Target: BON domain-containing protein from Microbacterium kyungheense.

Target sequence: MLESCRLREPERCGRIVSKGVTVHDQTVEIVVSGPLSPDLVVTALEGFTVTTDAQGRTHVVGPVPDQARLIGLLAMFDGLHIAVISVNPIDDGDSHPHRVT

Starting nanobody, numbered sequentially along the chain: QVQLVESGGGLVQAGGSLRLSCAASGITAGRYIAAWYRQDPGKQRALVARIYVLGSTEYDDSVKGRFTISRDNAKNTVHLQMNSLKPEDTAVYYCNAFSLDDFGSYWGQGTQVTVSS

Predicted starting complex, target first:
């Protein structure tokens, strides 16, 4: 996630730290061409939901704690010659901590 | 530093066999995806064979049934057994490792394989 609230003045950022529940990770969807080896899914994509759609494209959905992790995943797909079709943020509708009923 | 050192290339007659070896250092055995690529003059390197961390393999269609990739984690080595060689298999072959620890791609220096008719 590109943070529009920079960390230069943290007290002026909308960051939530009230009980140790924080929104650190951006959920992203990476769509790649073709199926992924189950070996790769188990060893490199722990924590991601991996599903192949009717078009034979594989959707890799999961948390990306920082940009370096995202770049690393894309570099892995590129280095393995797995074509990346799209990369998009995913809003789950309630990615922030909430205590209101 | 990660180093990959290939050996086992050379000249062989069609129908013959070669075994390529790749000795890896500075990279943790069992924590990288290994592959052999080939390069023809003026072309990009092309995947020949890949072996994933848990042992699953993938092969280019042109080498299926003739080539076998394997790894020995105890020795931190990767091998390509090349059987039933054809003149079309002539190329420079490169060992490749993609590290799951740093997401870096590492390459050997290449070894020439020449198959004469």
């Amino acid at each position: 996630m590109l943070e529009s609230c920079r960390l230069r003045e943290p007290e002026r950022c909308g960051r939530i730290v009230s009980k140790g529940v924080t929104v650190h990770d951006q959920t992203v969807e990476i769509v790649v061409s073709g199926p992924l080896s189950p070996d790769l899914v188990v060893t490199a994509l722990e924590g991601f939901t991996v599903t192949t759609d009717a078009q034979g494209r594989t959707h890799v959905v999961g948390p990306v704690p920082d940009q370096a992790r995202l770049i690393g995943l894309l570099a892995m797909f590129d280095g393995l010659h797995i074509a990346v079709i799209s990369v998009n943020p995913i809003d789950d509708g309630d990615s922030h901590p909430h205590r209101v009923t | 530093q990660v180093q990959l050192v290939e050996s086992g290339g050379g000249l062989v007659q069609a129908g013959g066999s070669l075994r390529l070896s790749c000795a890896a250092s500075g990279i943790t055995a069992g924590r990288y995806i290994a592959a052999w690529y080939r390069q023809d003059p003026g072309k990009q390197r092309a995947l020949v064979a890949r072996i994933y961390v848990l042992g699953s393999t993938e092969y280019d269609d042109s080498v299926k049934g003739r080539f076998t990739i394997s790894r020995d984690n105890a020795k931190n080595t990767v091998h390509l057994q090349m059987n039933s060689l054809k003149p079309e298999d002539t190329a420079v072959y490169y060992c490749n490792a993609f590290s799951l620890d740093d997401f870096g791609s590492y390459w050997g220096q290449g070894t020439q394989v020449t198959v004469s008719s």

All structures and binding outcomes here were predicted by computation, and none was measured.

Step 1 flagged the binder mutation Leu100Gly as probably far looser than the running best, the starting design. In CDR3, Leu100 had rested against the target's helical Thr43 and Ala44. Glycine left no reliable pose, plausibly because it removed that packing and made the loop more flexible.

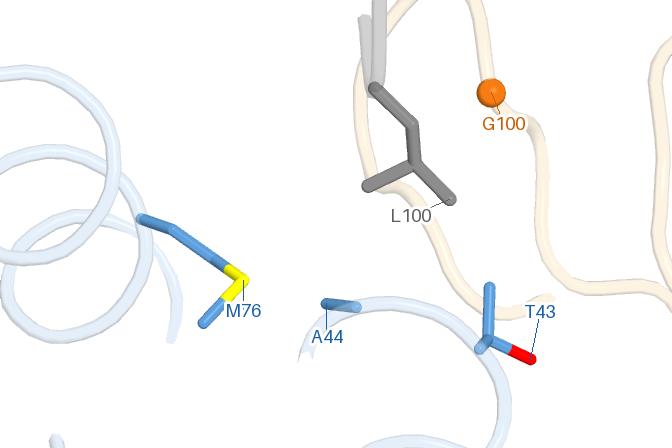
Leu100Gly near target Thr43, Ala44 and Met76, with the old side chain gray, the new one orange and target residues blue. Only one of the repeated predictions is pictured each time, with dashes for its possible hydrogen bonds; some don't hold up in repeat predictions, and the text doesn't count them.

With Ile33Thr in place at step 2, the target was predicted to be engaged worse than by the running best. This CDR1 position touched target Leu80 before and after, so the smaller, more polar threonine may simply have been a poorer partner for leucine.

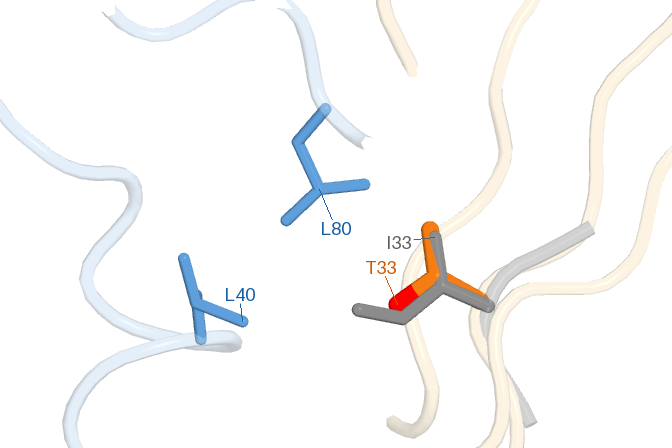
Ile33Thr beside target Leu40 and Leu80.

Step 3 modified the binder through Ile33Val, Val53Met and Phe103Ile, and its predicted affinity fell sharply. The original side chains, one in each CDR, had met target Leu80, Thr43 and Gly72, respectively. All stayed hydrophobic, suggesting a problem of shape, but the variant could not be placed confidently and no mutation could be singled out.

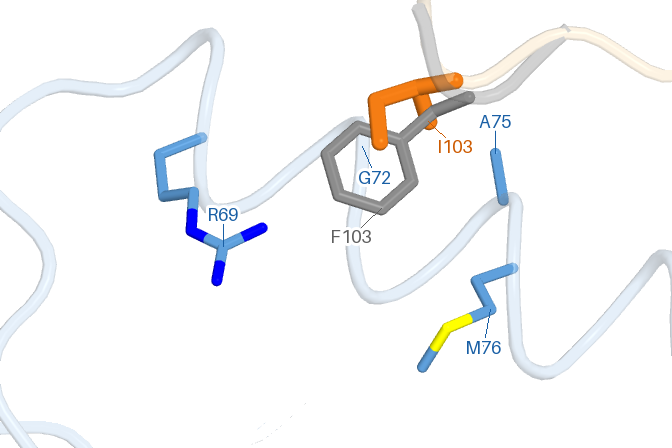
Phe103Ile, overlaid on the earlier pose, near target Arg69, Gly72 and Met76.

Step 4 flagged Tyr52Thr and Phe98Lys as probably much looser than the running best. Tyr52 in CDR2 had covered target Ser37, Asp39 and Leu40, and Phe98 in CDR3 had covered target Ala75 and Met76. No dependable complex emerged, perhaps because two rings were lost and a charge faced a nonpolar patch.

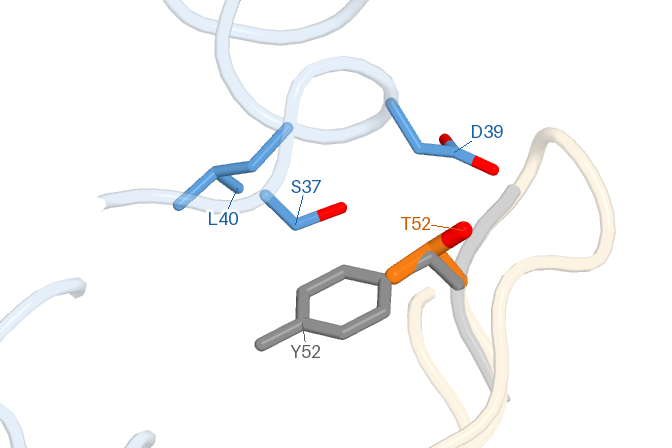
Tyr52Thr, overlaid on the earlier pose, beside target Ser37, Asp39 and Leu40.

With Leu54His at step 5, modelled engagement was far worse. Leu54 in CDR2 had lain against target Asp39, Val42 and Thr43, its backbone hydrogen-bonded to that aspartate. The pose became uncertain, and a rigid, polar ring may have fitted this helix surface poorly.

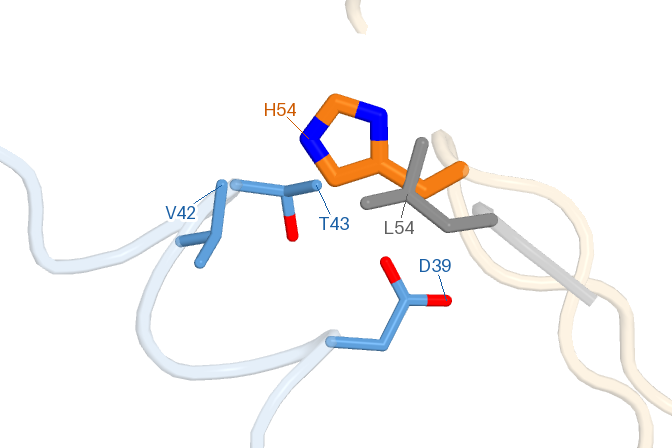
Leu54His beside target Asp39, Val42 and Thr43.

Step 6 introduced Arg31Lys, Ile33Leu and Phe98Gly, and expected affinity dropped steeply. Binder Arg31 had only grazed target Thr43, whereas the other two positions had packed against target Leu80, Ala75 and Met76. Losing the ring was a plausible cause, though not an isolated one, and there was no trustworthy pose to inspect.

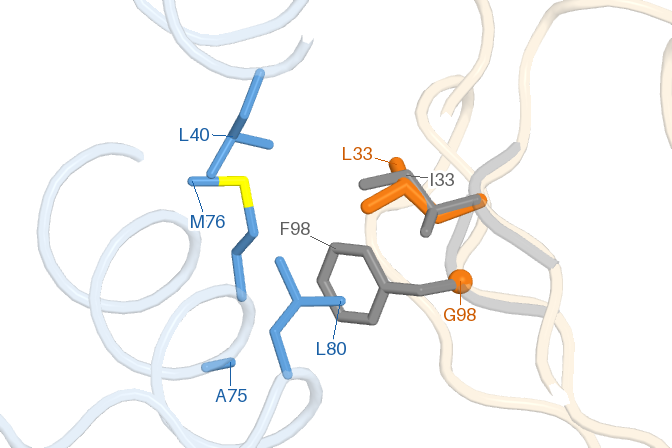
Ile33Leu and Phe98Gly, overlaid on the earlier pose, near target Ala75, Met76 and Leu80.

Step 7 flagged Ile33Met, Gly55Ser and Glu58His as probably far looser. Methionine kept target Leu80 and added Leu40, serine preserved the backbone hydrogen bond to target Asp39, and histidine lost only a glancing touch on target Ser37. These contacts did not explain the drop.

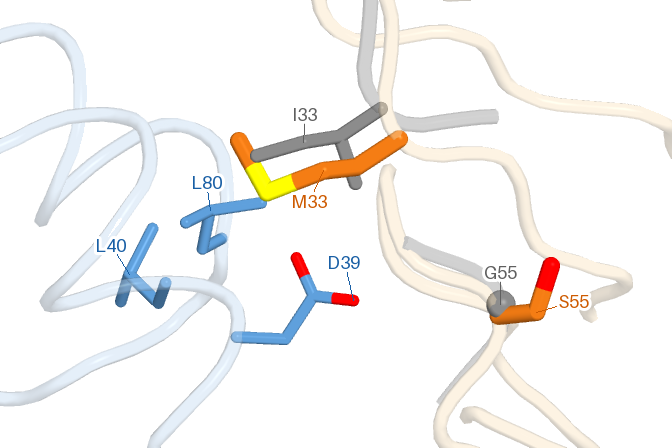
Ile33Met and Gly55Ser near target Asp39, Leu40 and Leu80.

With Arg50Phe in place at step 8, the target was predicted to be engaged better, and this became the running best. Arg50 in CDR2 had packed against target Leu80 and hydrogen-bonded to its backbone. Phenylalanine gave up that bond but covered both target Leu80 and His81, while binder Tyr52 also reached that leucine. Nonpolar packing appeared to suit this spot better than a charge that is costly to bury.

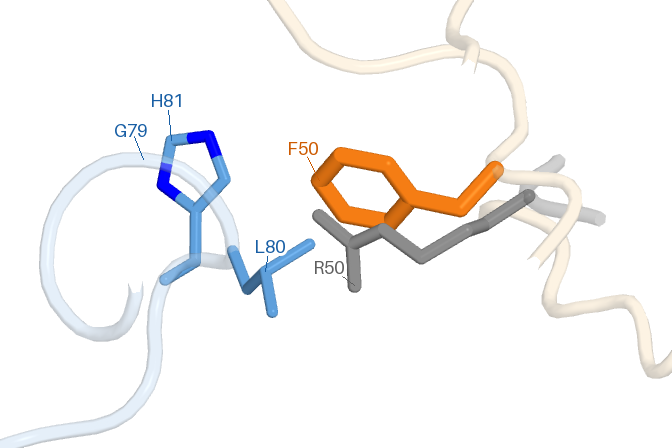
Arg50Phe beside target Gly79, Leu80 and His81.

Step 9 altered CDR2 through Tyr52Phe, Leu54Phe and Gly55Ser, and computed affinity fell a long way. All three positions had contacted target Asp39, the latter two with backbone hydrogen bonds. The variant had no convincing placement; added bulk or the missing hydroxyl could have disturbed this closely fitted turn.

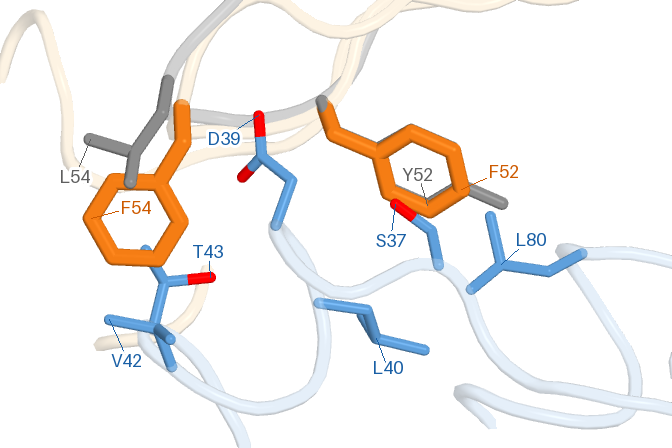
Tyr52Phe and Leu54Phe, overlaid on the earlier pose, near target Asp39, Leu40 and Thr43.

Step 10 flagged Phe98Trp and Ser99Asp as probably indistinguishable from the running best, and they were not kept. Tryptophan added target Ala75 to the existing Met76 contact, and binder Phe103 also reached that methionine. However, binder Phe50 lost target His81 and binder Tyr52 lost target Leu80, so gains and losses may have cancelled. Binder position 99 made no lasting contact either way.

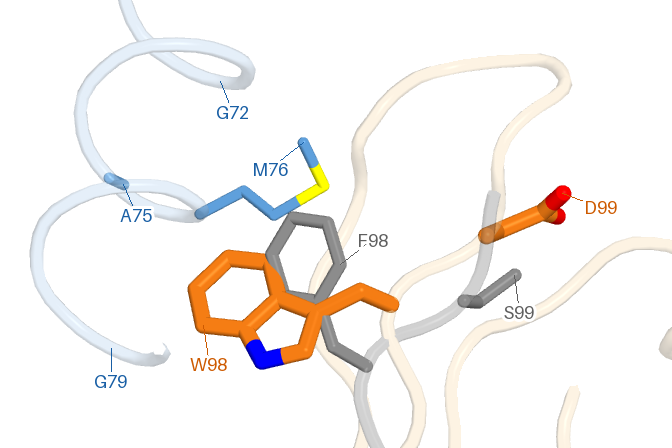
Phe98Trp and Ser99Asp with target Gly72, Ala75 and Met76.

With Gly55Ala, Phe98Asn and Phe103Ile at step 11, predicted engagement was much worse. Alanine retained the backbone bond to target Asp39, and isoleucine still met target Arg69, Gly72 and Leu73. Asparagine lost the packing against target Met76, making that small polar side chain the likeliest, though unproven, cause.

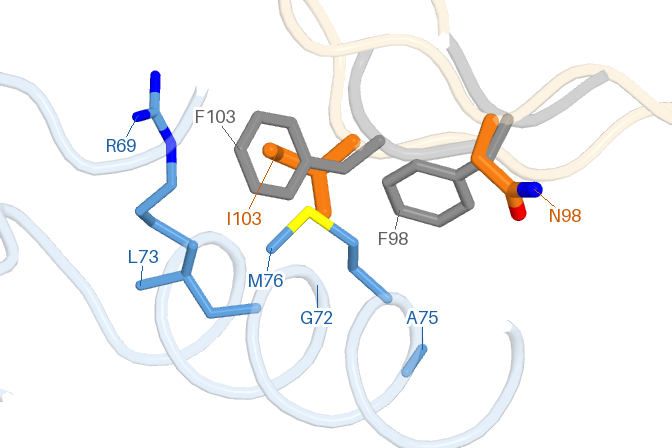
Phe103Ile and Phe98Asn near target Arg69, Gly72, Leu73 and Met76.

Step 12 modified the binder through Phe50Gly, Gly55Asp and Phe98Trp, and its predicted affinity rose, so all three were carried forward. Where Phe98 had met only target Met76, tryptophan also covered target Ala44, Gly72 and Leu73 and hydrogen-bonded to the Gly72 backbone, as an indole NH can. Binder Asp55 kept the backbone bond to target Asp39.

Binder Gly50 lost contact with the target, but binder Ile33 and the framework's Tyr37 and Leu47 gained packing on target Met76, Gly79 and Leu80, respectively. Since tryptophan had brought no net gain alongside Phe50 and Asp99 at step 10, removing the ring at position 50 may have let the binder settle differently. No mutation was tested alone.

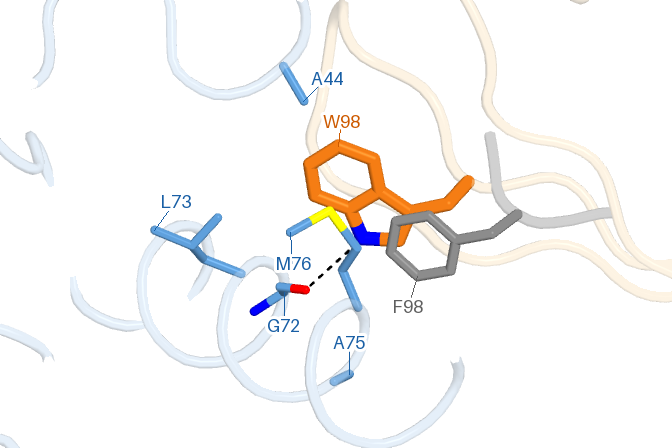
Phe98Trp among target Ala44, Gly72, Leu73 and Met76.

Step 13 flagged Tyr52Lys as probably far looser than the running best. Tyrosine had spanned target Ser37, Asp39, Leu40 and Leu80, and lysine yielded no credible pose. Despite the nearby aspartate, this position seemed to need nonpolar packing more than a positive charge.

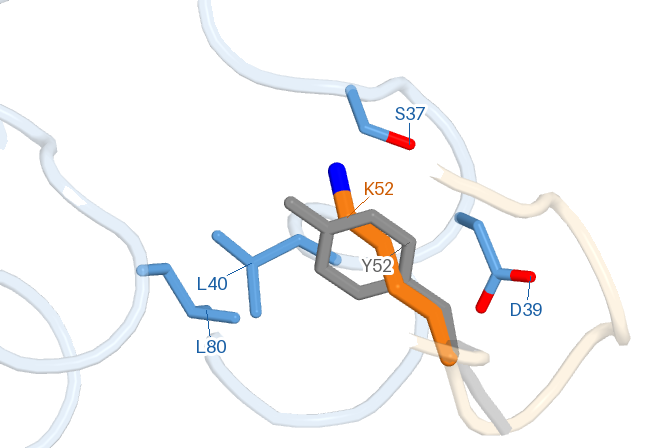
Tyr52Lys, overlaid on the earlier pose, near target Ser37, Asp39, Leu40 and Leu80.

With Thr28Pro and Tyr52Leu in place at step 14, modelled engagement was better, and both joined the running best. Leucine kept target Asp39 and Leu40 but gave up Ser37 and Leu80, while position 28 in CDR1 had no stable contact before or after. The contacts alone did not explain the gain. Leucine may have fitted more neatly, or proline may have stiffened its loop.

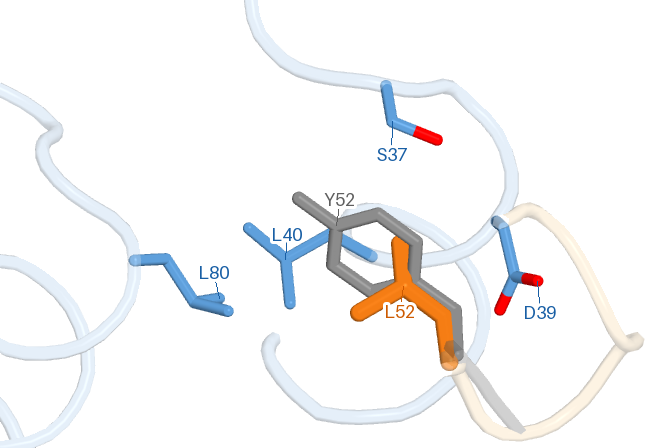
Tyr52Leu near target Ser37, Asp39, Leu40 and Leu80.

Step 15 brought in Ile33Asp, Leu52Tyr and Ser56Ala, and expected affinity fell heavily, with no secure pose. Aspartate put a charge where isoleucine had touched target Met76, and alanine removed a hydroxyl that had hydrogen-bonded to target Asp39. Either could have hurt, as could reversing the leucine mutation from step 14.

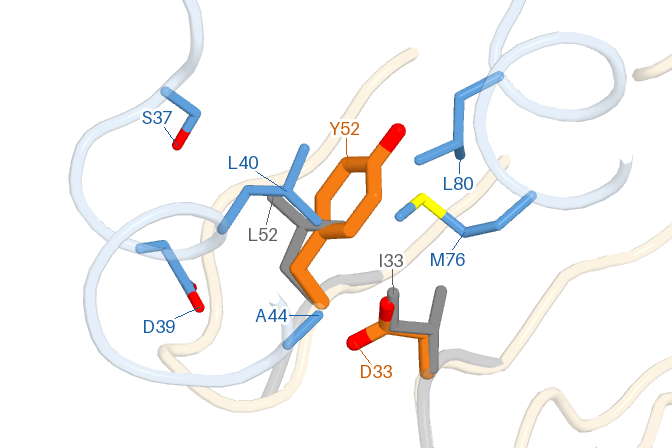
Leu52Tyr and Ile33Asp, overlaid on the earlier pose, near target Asp39, Leu40 and Met76.

Step 16 flagged Trp98Ser and Leu100Tyr as probably much looser. Serine removed the ring spanning target Ala44, Gly72, Leu73 and Met76, while tyrosine may have crowded the leucine's site on target Thr43 and Ala44. The complex could not be modelled confidently, and the two effects were not separated.

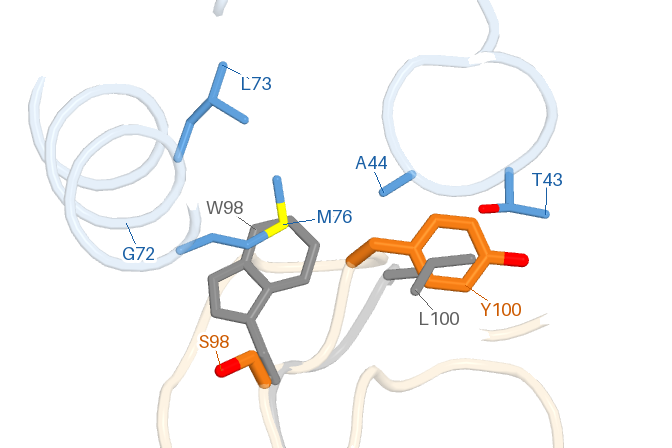
Trp98Ser and Leu100Tyr near target Thr43, Ala44, Gly72 and Met76.

With Trp98Tyr, Asp101Thr and Phe103His in CDR3 at step 17, the target was predicted to be engaged worse. Tyrosine kept target Gly72 and Met76 but lost Ala44, Leu73 and the hydrogen bond. Threonine lost the backbone bond to target Arg69; histidine bonded to that arginine but left target Gly72 and Leu73. Reduced packing apparently outweighed the new bond and a new contact between binder Leu52 and target Leu80.

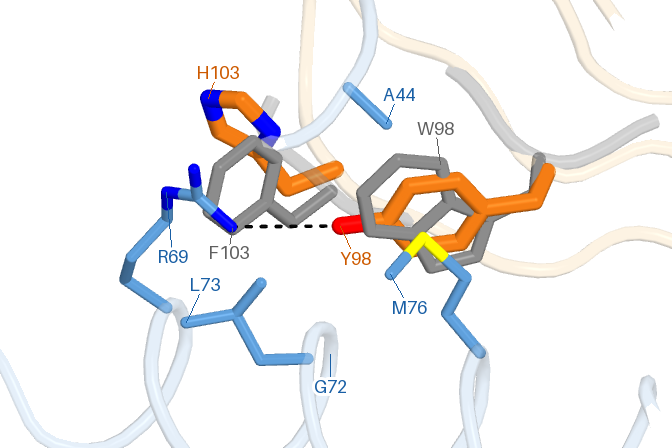
Trp98Tyr and Phe103His near target Arg69, Gly72, Leu73 and Met76.

Step 18 changed the binder through Leu54Trp and Phe103Ile, and computed affinity dropped sharply. Leucine had sat on target Asp39 and Thr43, and phenylalanine on target Arg69, Gly72 and Leu73. No reliable pose remained, possibly because tryptophan crowded the CDR2 turn while isoleucine offered less surface than the ring.

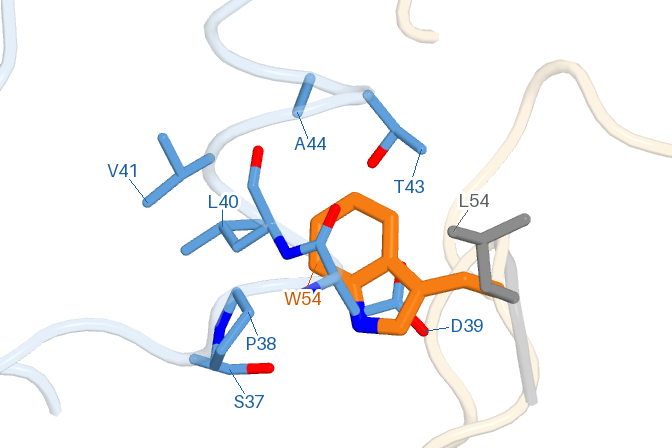
Leu54Trp, overlaid on the earlier pose, near target Asp39, Leu40 and Thr43.

The best design overall came from step 14 and carried Thr28Pro, Arg50Gly, Tyr52Leu, Gly55Asp and Phe98Trp. It was predicted to bind far better than the start, with a confidently modelled interface.

Final sequence: QVQLVESGGGLVQAGGSLRLSCAASGIPAGRYIAAWYRQDPGKQRALVAGILVLDSTEYDDSVKGRFTISRDNAKNTVHLQMNSLKPEDTAVYYCNAWSLDDFGSYWGQGTQVTVSS

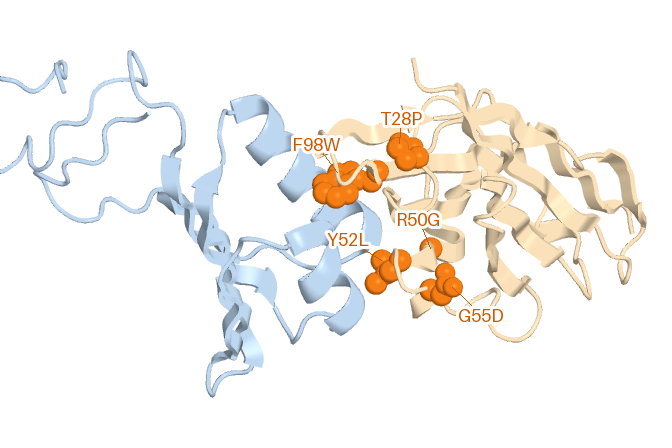
The final complex, with the target pale blue, the binder pale orange and side chains that differ from the start as orange spheres.

The predictions favored a binder that held target Asp39 with the backbone of CDR2 residues 53 to 56 and the Ser56 hydroxyl, and covered the target's helices with nonpolar side chains. Binder Leu52 lay on target Leu40, while binder Val53, Leu54 and Leu100 gathered around target Thr43. Binder Trp98 and Phe103 supplied broad rings over target Gly72 and Leu73, with binder Ile33 on target Met76. Binder position 50 did not need arginine: phenylalanine improved on it, and glycine did better still in company with Asp55 and Trp98, as framework Tyr37 and Leu47 covered target Gly79 to His81.

Single mutations argued against threonine at binder position 33, lysine at 52, histidine at 54 and glycine at 100. Combined mutations suggested, less firmly, also avoiding large rings at 54, small or charged residues at 98, and replacement of Phe103.